# Editing a minibinder against an Anaerobutyricum JAB domain protein

The target is a JAB domain-containing protein from Anaerobutyricum.

Target sequence: MEIKVSEVMQREDNSLYLKEIEVINYEKMKILNTPDNVVKLMTDVFEINKKISEEIFVIALTTDSKPLHFFRLNRGTVNTSLFDTRGLMISLLLANASAFVVIHNHPSGGILPSKPDIVMTQKLNKAAELLGLTFADHIIVGKREDHYSFREFYDDLAKVQ

Starting binder: SRERIIELQKAVAKGSGLEKYKQDSELVLELIDDLYEMHAAGEVSDKTFYKLFFVLLALYFMATGTLETLFSKYRR

This is the structural model for those sequences.
Amino acid sequence: MEIKVSEVMQREDNSLYLKEIEVINYEKMKILNTPDNVVKLMTDVFEINKKISEEIFVIALTTDSKPLHFFRLNRGTVNTSLFDTRGLMISLLLANASAFVVIHNHPSGGILPSKPDIVMTQKLNKAAELLGLTFADHIIVGKREDHYSFREFYDDLAKVQ
Amino acid sequence: SRERIIELQKAVAKGSGLEKYKQDSELVLELIDDLYEMHAAGEVSDKTFYKLFFVLLALYFMATGTLETLFSKYRR
Repeated sequence: MEIKVSEVMQREDNSLYLKEIEVINYEKMKILNTPDNVVKLMTDVFEINKKISEEIFVIALTTDSKPLHFFRLNRGTVNTSLFDTRGLMISLLLANASAFVVIHNHPSGGILPSKPDIVMTQKLNKAAELLGLTFADHIIVGKREDHYSFREFYDDLAKVQ
Repeated sequence: SRERIIELQKAVAKGSGLEKYKQDSELVLELIDDLYEMHAAGEVSDKTFYKLFFVLLALYFMATGTLETLFSKYRR
């Protein structure tokens, strides 16, 4: 598959476009329908598990979980208050996304969500509902390939409830 | 802070008295902070920490009106 790392850019006439900053070929999988596949791709291609700072990616997907674009957010920032929900939603709509996944690392190696992670997840869910986008998962990567999936958490909770 | 976690723990064990948490997302976030601090200080076991953490996470999404919809296409 082609991994297109993209961002929203503005022309002189104020029209918007998606600029492909980086394109990487990755042949180990075709779809990102499981947390394991997302983590494998993000560790192989971006080494997200090895970064010394928190890095956040959002992956725009088709209805059948094929990646359209990878948006890199808040690089080098550990404060989610700088998270631009409006800018992200503009990016997803320009990408013609049907779904999206949020993935970030904890350089410490802990995989449990922080308070900012929890708040961000709730806010993104509300924005996605209003816009008709499917928020497919929020994944936290520790060291190696250790990860936490908010979607798998809800699957486990549903079994108890 | 410690008292609030003990109160939560009793309500969870009893299976009742959780309504105030479902209505106050800021209280739930404060309890998550309290739980992390108590765990780091060795005041709560790993088992108790994970049990209460996941209860608090569910209560937060209930209080914000998102539990029923979050990842609904992918939940079983």

All structures and binding effects here are computed predictions, not experimental observations.

## Step 1: K73R

Variant K73R is predicted to preserve affinity. In binder helix 5, arginine rests against target T134 as lysine does, keeping a long, positively charged side chain in place. Binder L70 loses touch with target T121 and F135 at no evident cost. The starting binder remains the working design.

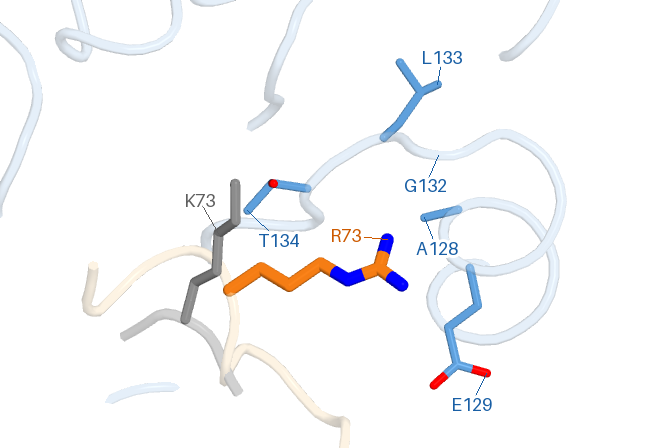
K73R near target E129 and T134, with the old side chain in gray, the new one in orange and target residues in blue. Dashes in these pictures mark polar contacts in a single prediction; the description keeps to bonds found in a majority of the models.

## Step 2: T69Q

The T69Q change hurts predicted binding. Threonine in helix 5 hydrogen-bonds to target N125 and E129, while the longer glutamine keeps only the bond to E129. Binder L57 also separates from target F150, so the extra length may disturb the nearby fit. The edit is dropped.

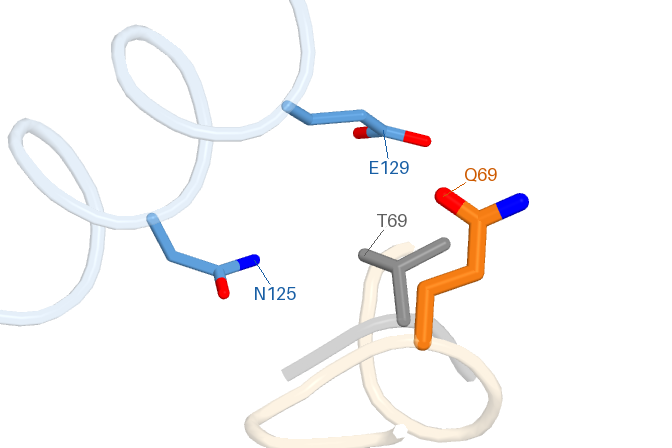
T69Q with target N125 and E129.

## Step 3: L29E + Y36F

With L29E + Y36F introduced, predicted affinity falls sharply. Both positions lie in helix 3, where L29 touches target K115 and V119 and Y36 hydrogen-bonds to the backbone of target P113. The variant has no reliable modelled placement. A charge beside valine or the missing hydroxyl could be responsible, and neither edit is kept.

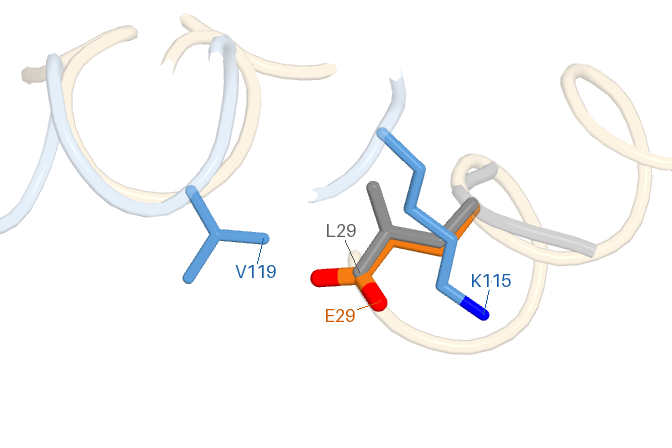
L29E near target K115 and V119, with the variant laid onto the earlier design's pose.

## Step 4: Y36Q + Y74F

Variant Y36Q + Y74F is predicted to enhance affinity. Q36 only grazes target P113, giving up the tyrosine's hydrogen bond. In the loop after helix 5, F74 stays against target R151 but leaves T134 and A136. Binder L67 gains target L157, while T69 loses its bond to target E129. These mostly reduced contacts do not explain the gain. Both edits enter the working design.

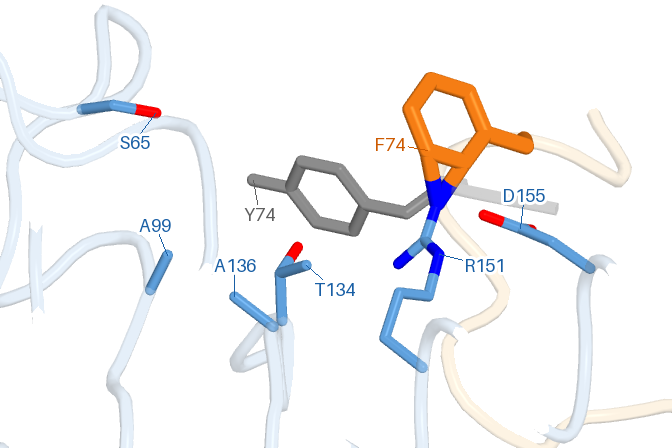
Y74F with target T134, A136 and R151.

## Step 5: F49I

The F49I change helps predicted binding. Either side chain meets target L112 from helix 4, but with isoleucine, binder I32 reaches target I118 and Q36 hydrogen-bonds to the P113 backbone. The smaller hydrophobic residue may let helix 3 settle closer to the target. I49 is carried forward.

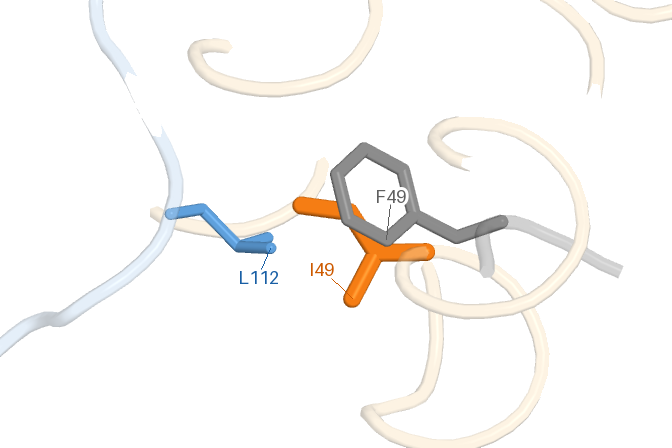
F49I beside target L112.

## Step 6: F54D + T69S

With F54D + T69S introduced, modelled affinity drops steeply. F54 in helix 4 now covers target F153, D156, L157 and V160, of which aspartate retains only F153. S69 keeps the bond to target N125 but loses contact with E129, and binder L67 leaves L157. Placing a carboxylate on a largely hydrophobic patch, near another aspartate, is the likelier cause, though it is not tested alone. The working design stands.

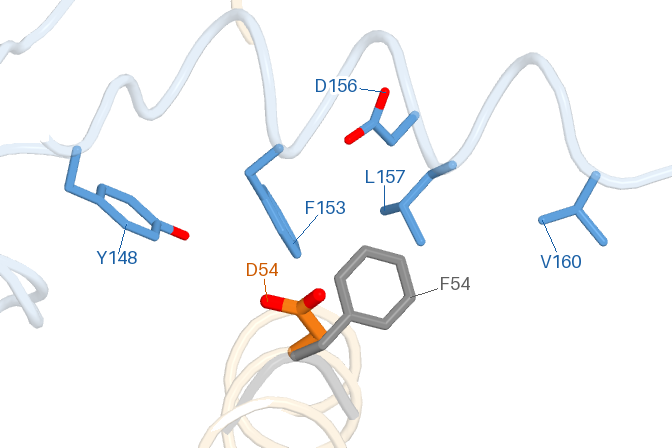
F54D with target F153, D156, L157 and V160.

## Step 7: Y60I

Variant Y60I is predicted to lower affinity greatly. The helix 4 tyrosine spans target I118 and Q122, whereas isoleucine reaches only I118, and binder T64 also loses Q122. Hydrophobicity alone seems insufficient where a long aromatic side chain can cover both residues. Y60 stays.

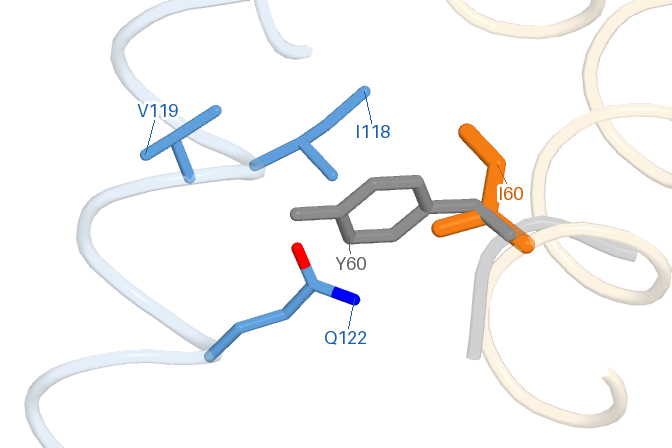
Y60I with target I118, V119 and Q122.

## Step 8: A58V

The A58V change weakens predicted binding. Alanine and valine both touch target F153 and L157 from helix 4, so the contacts offer no clear reason. Valine may crowd the site, and its branched side chain suits a helix less well. The edit is set aside.

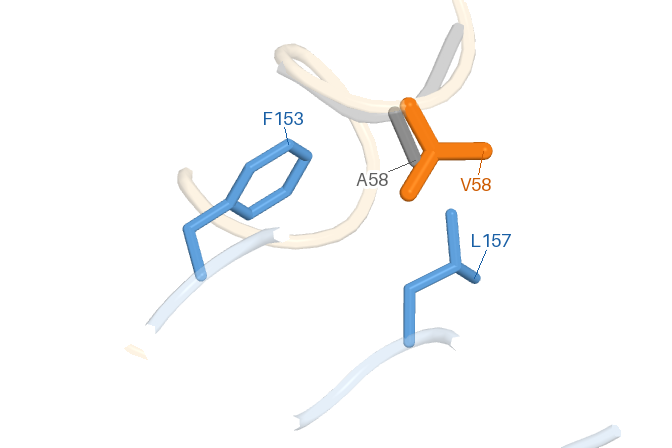
A58V against target F153 and L157.

## Step 9: F53H + A58V + K73R

With F53H + A58V + K73R introduced, predicted affinity holds about steady. H53 in helix 4 keeps the ring contacts with target L112 and P113 and adds a hydrogen bond to the P113 backbone. V58 has the same partners as alanine. R73 lies along target G132 and T134 and bonds to the G132 backbone. Since A58V alone is unfavorable, the other edits may together offset it. The working design is unchanged.

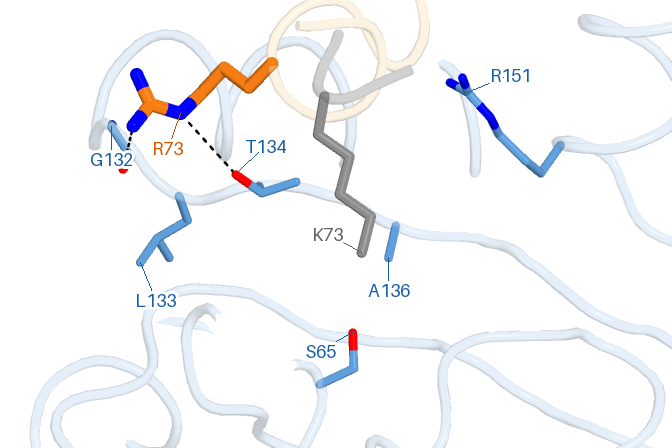
K73R near target G132 and T134.

## Step 10: F53M + L70A

Variant F53M + L70A is predicted to reduce affinity. Methionine holds target L112 but loses P113, and A70 in helix 5 holds target Y154 but loses N125. Binder F71 gains target T121, while L57 loses F150. Either the missing ring or the shortened leucine could leave the interface less well filled. Neither edit is retained.

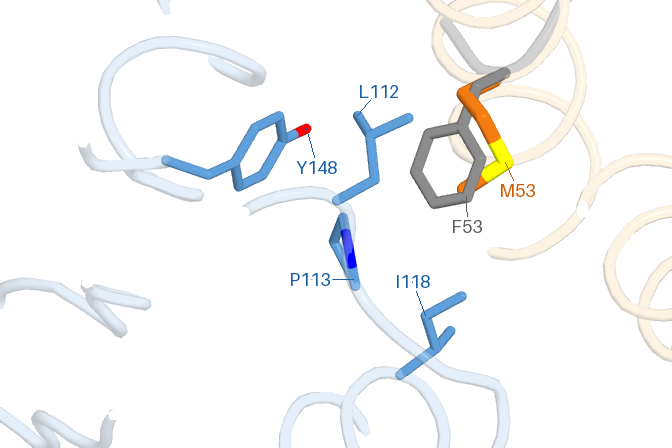
F53M with target L112 and P113.

## Step 11: F53H + F71I + K73R

The F53H + F71I + K73R change improves predicted binding. H53 again bonds to the target P113 backbone. In helix 5, F71 lies among target F135, A136, D137, F150 and R151, but I71 meets L157 and A158 instead, suggesting that this helix repositions. R73 only brushes target N125 and F135. Binder L29 gains target I118, F61 gains Y154, and T64 trades its packing against Q122 for a hydrogen bond. No single edit can take the credit, and all three join the working design.

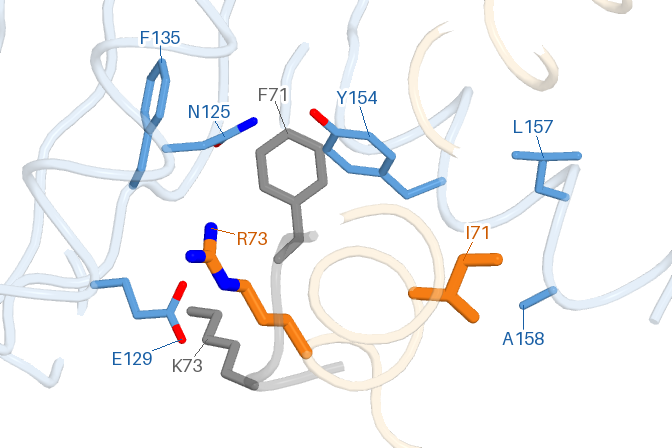
F71I + K73R near target N125, F135, L157 and A158, with the old binder laid onto the new pose.

## Step 12: L57F + L70V

With L57F + L70V introduced, computed affinity falls a long way. F57 in helix 4 keeps leucine's partners, target I118, F150 and F153, but binder F61 loses Q122 and F150, and T64 loses its bond to Q122. The larger ring may wedge the helix away. V70 also loses target N125, as A70 does, so the shorter side chain may contribute. Both leucines stay.

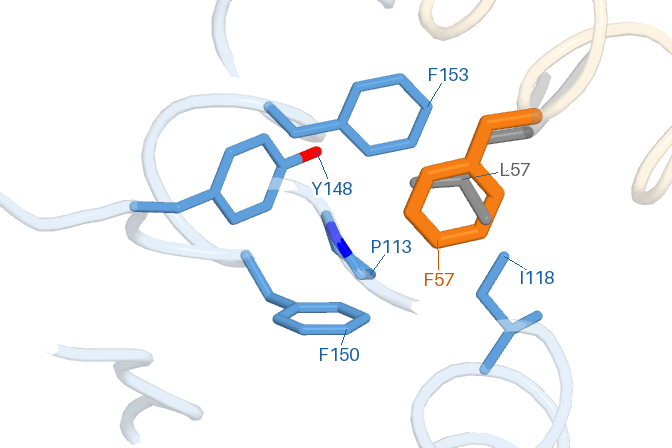
L57F among target I118, F150 and F153.

## Step 13: L29Y + H53Y + I71K

Variant L29Y + H53Y + I71K is predicted to lower affinity severely. No dependable complex emerges, so its contacts cannot be read. The edits enlarge L29, which sits against target K115 and I118, replace the histidine bonded to P113, and put a charge where I71 meets L157 and A158. Any of these could disrupt the fit, and all are discarded.

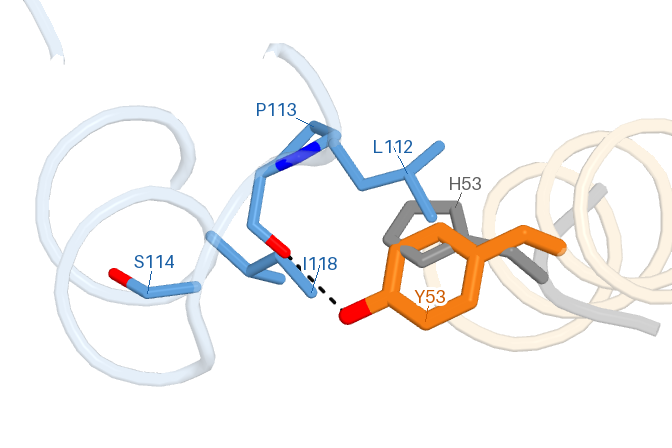
H53Y near target L112, P113 and I118.

## Step 14: A58D + Y60G + F61Y

The A58D + Y60G + F61Y change badly hurts predicted binding. The binder's placement is again too uncertain to interpret. Within helix 4, aspartate brings charge to the position facing target L157, and glycine removes the ring covering I118 and Q122. Tyrosine adds a hydroxyl where F61 fits among target Q122, F150, F153 and Y154. Each is a plausible liability, and none is kept.

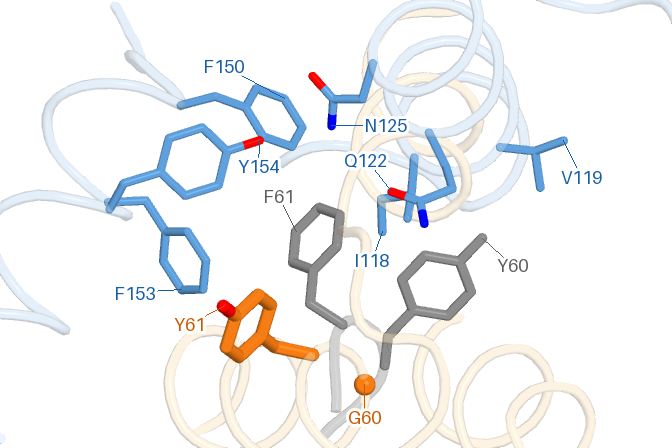
F61Y and Y60G near target I118, Q122, F150 and Y154, with the variant laid onto the earlier design's pose.

## Step 15: D33Q

With D33Q introduced, predicted affinity stays about level. D33 in helix 3 touches target K115, though without the salt bridge it makes in the starting binder. Glutamine hardly reaches that lysine, suggesting that the negative charge contributes little here. The working design keeps D33.

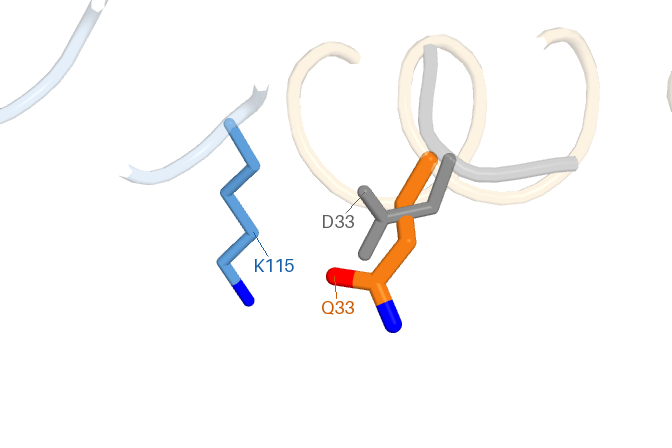
D33Q beside target K115.

## Step 16: H53F + F54Q + R73F

Variant H53F + F54Q + R73F is predicted to lower affinity substantially. F53 gains target I118 but cannot bond to the P113 backbone. Q54 keeps target F153 and loses D156 and L157, as D54 does. F73 spreads across target N125, A128, E129 and L133 through F135, and binder D33 regains its salt bridge with K115. These additions apparently fail to offset the losses at positions 53 and 54, although the edits are not separated. The variant is dropped.

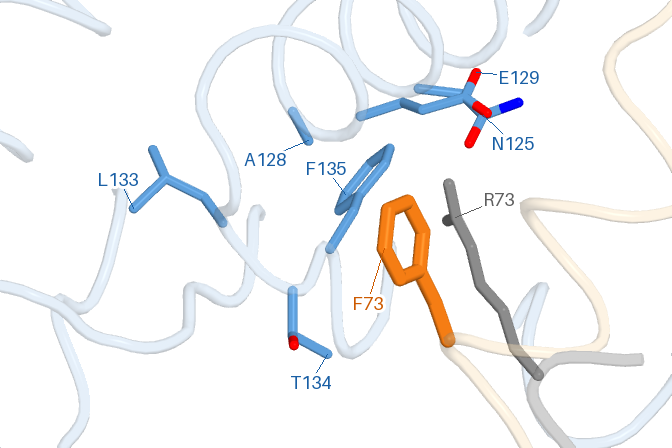
R73F with target N125, A128, E129, L133, T134 and F135.

## The final design

The best design comes from step 11 and carries Y36Q + F49I + F53H + F71I + K73R + Y74F. It is predicted to bind far better than the starting binder, with a confidently modelled interface.

Final binder: SRERIIELQKAVAKGSGLEKYKQDSELVLELIDDLQEMHAAGEVSDKTIYKLHFVLLALYFMATGTLETLISRFRR

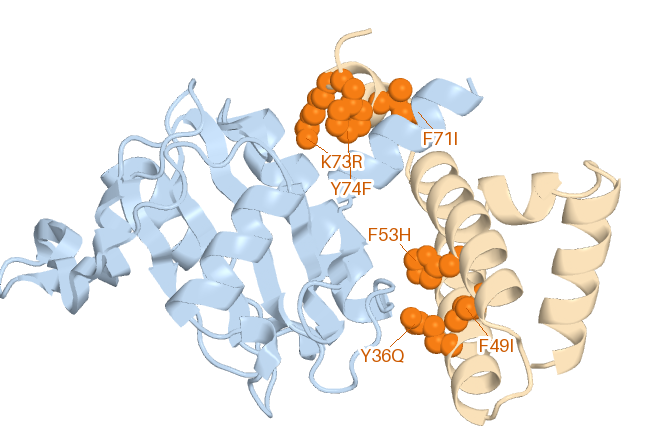
The final complex, with the target in pale blue, the binder in pale orange and side chains that differ from the start as orange spheres.

## What this target wants

The predictions favor a hydrophobic face on binder helix 4, laid against target I118, F150, F153 and L157. They support aromatic residues at binder positions 54, 60 and 61, leucine at 57 and a small alanine at 58. The evidence at 58 and 60 comes from single edits, while the rest comes from combinations.

Around target L112 and P113, the models prefer isoleucine to phenylalanine at binder position 49, and the best design offers Q36 and H53 to the P113 backbone. Binder L29 and I32 cover target I118, while T64 and T66 hydrogen-bond to Q122. Toward the binder's end, L67, L70, I71 and F74 supply nonpolar side chains for the target stretch from R151 to A158.

The predictions are largely indifferent to lysine or arginine at 73 and to aspartate or glutamine at 33. They disfavor shortening Y60 or swapping in valine at 58 or glutamine at 69. Less directly, they argue against shrinking L70, enlarging L57, making position 54 polar, or putting charges at 29, 58 or 71.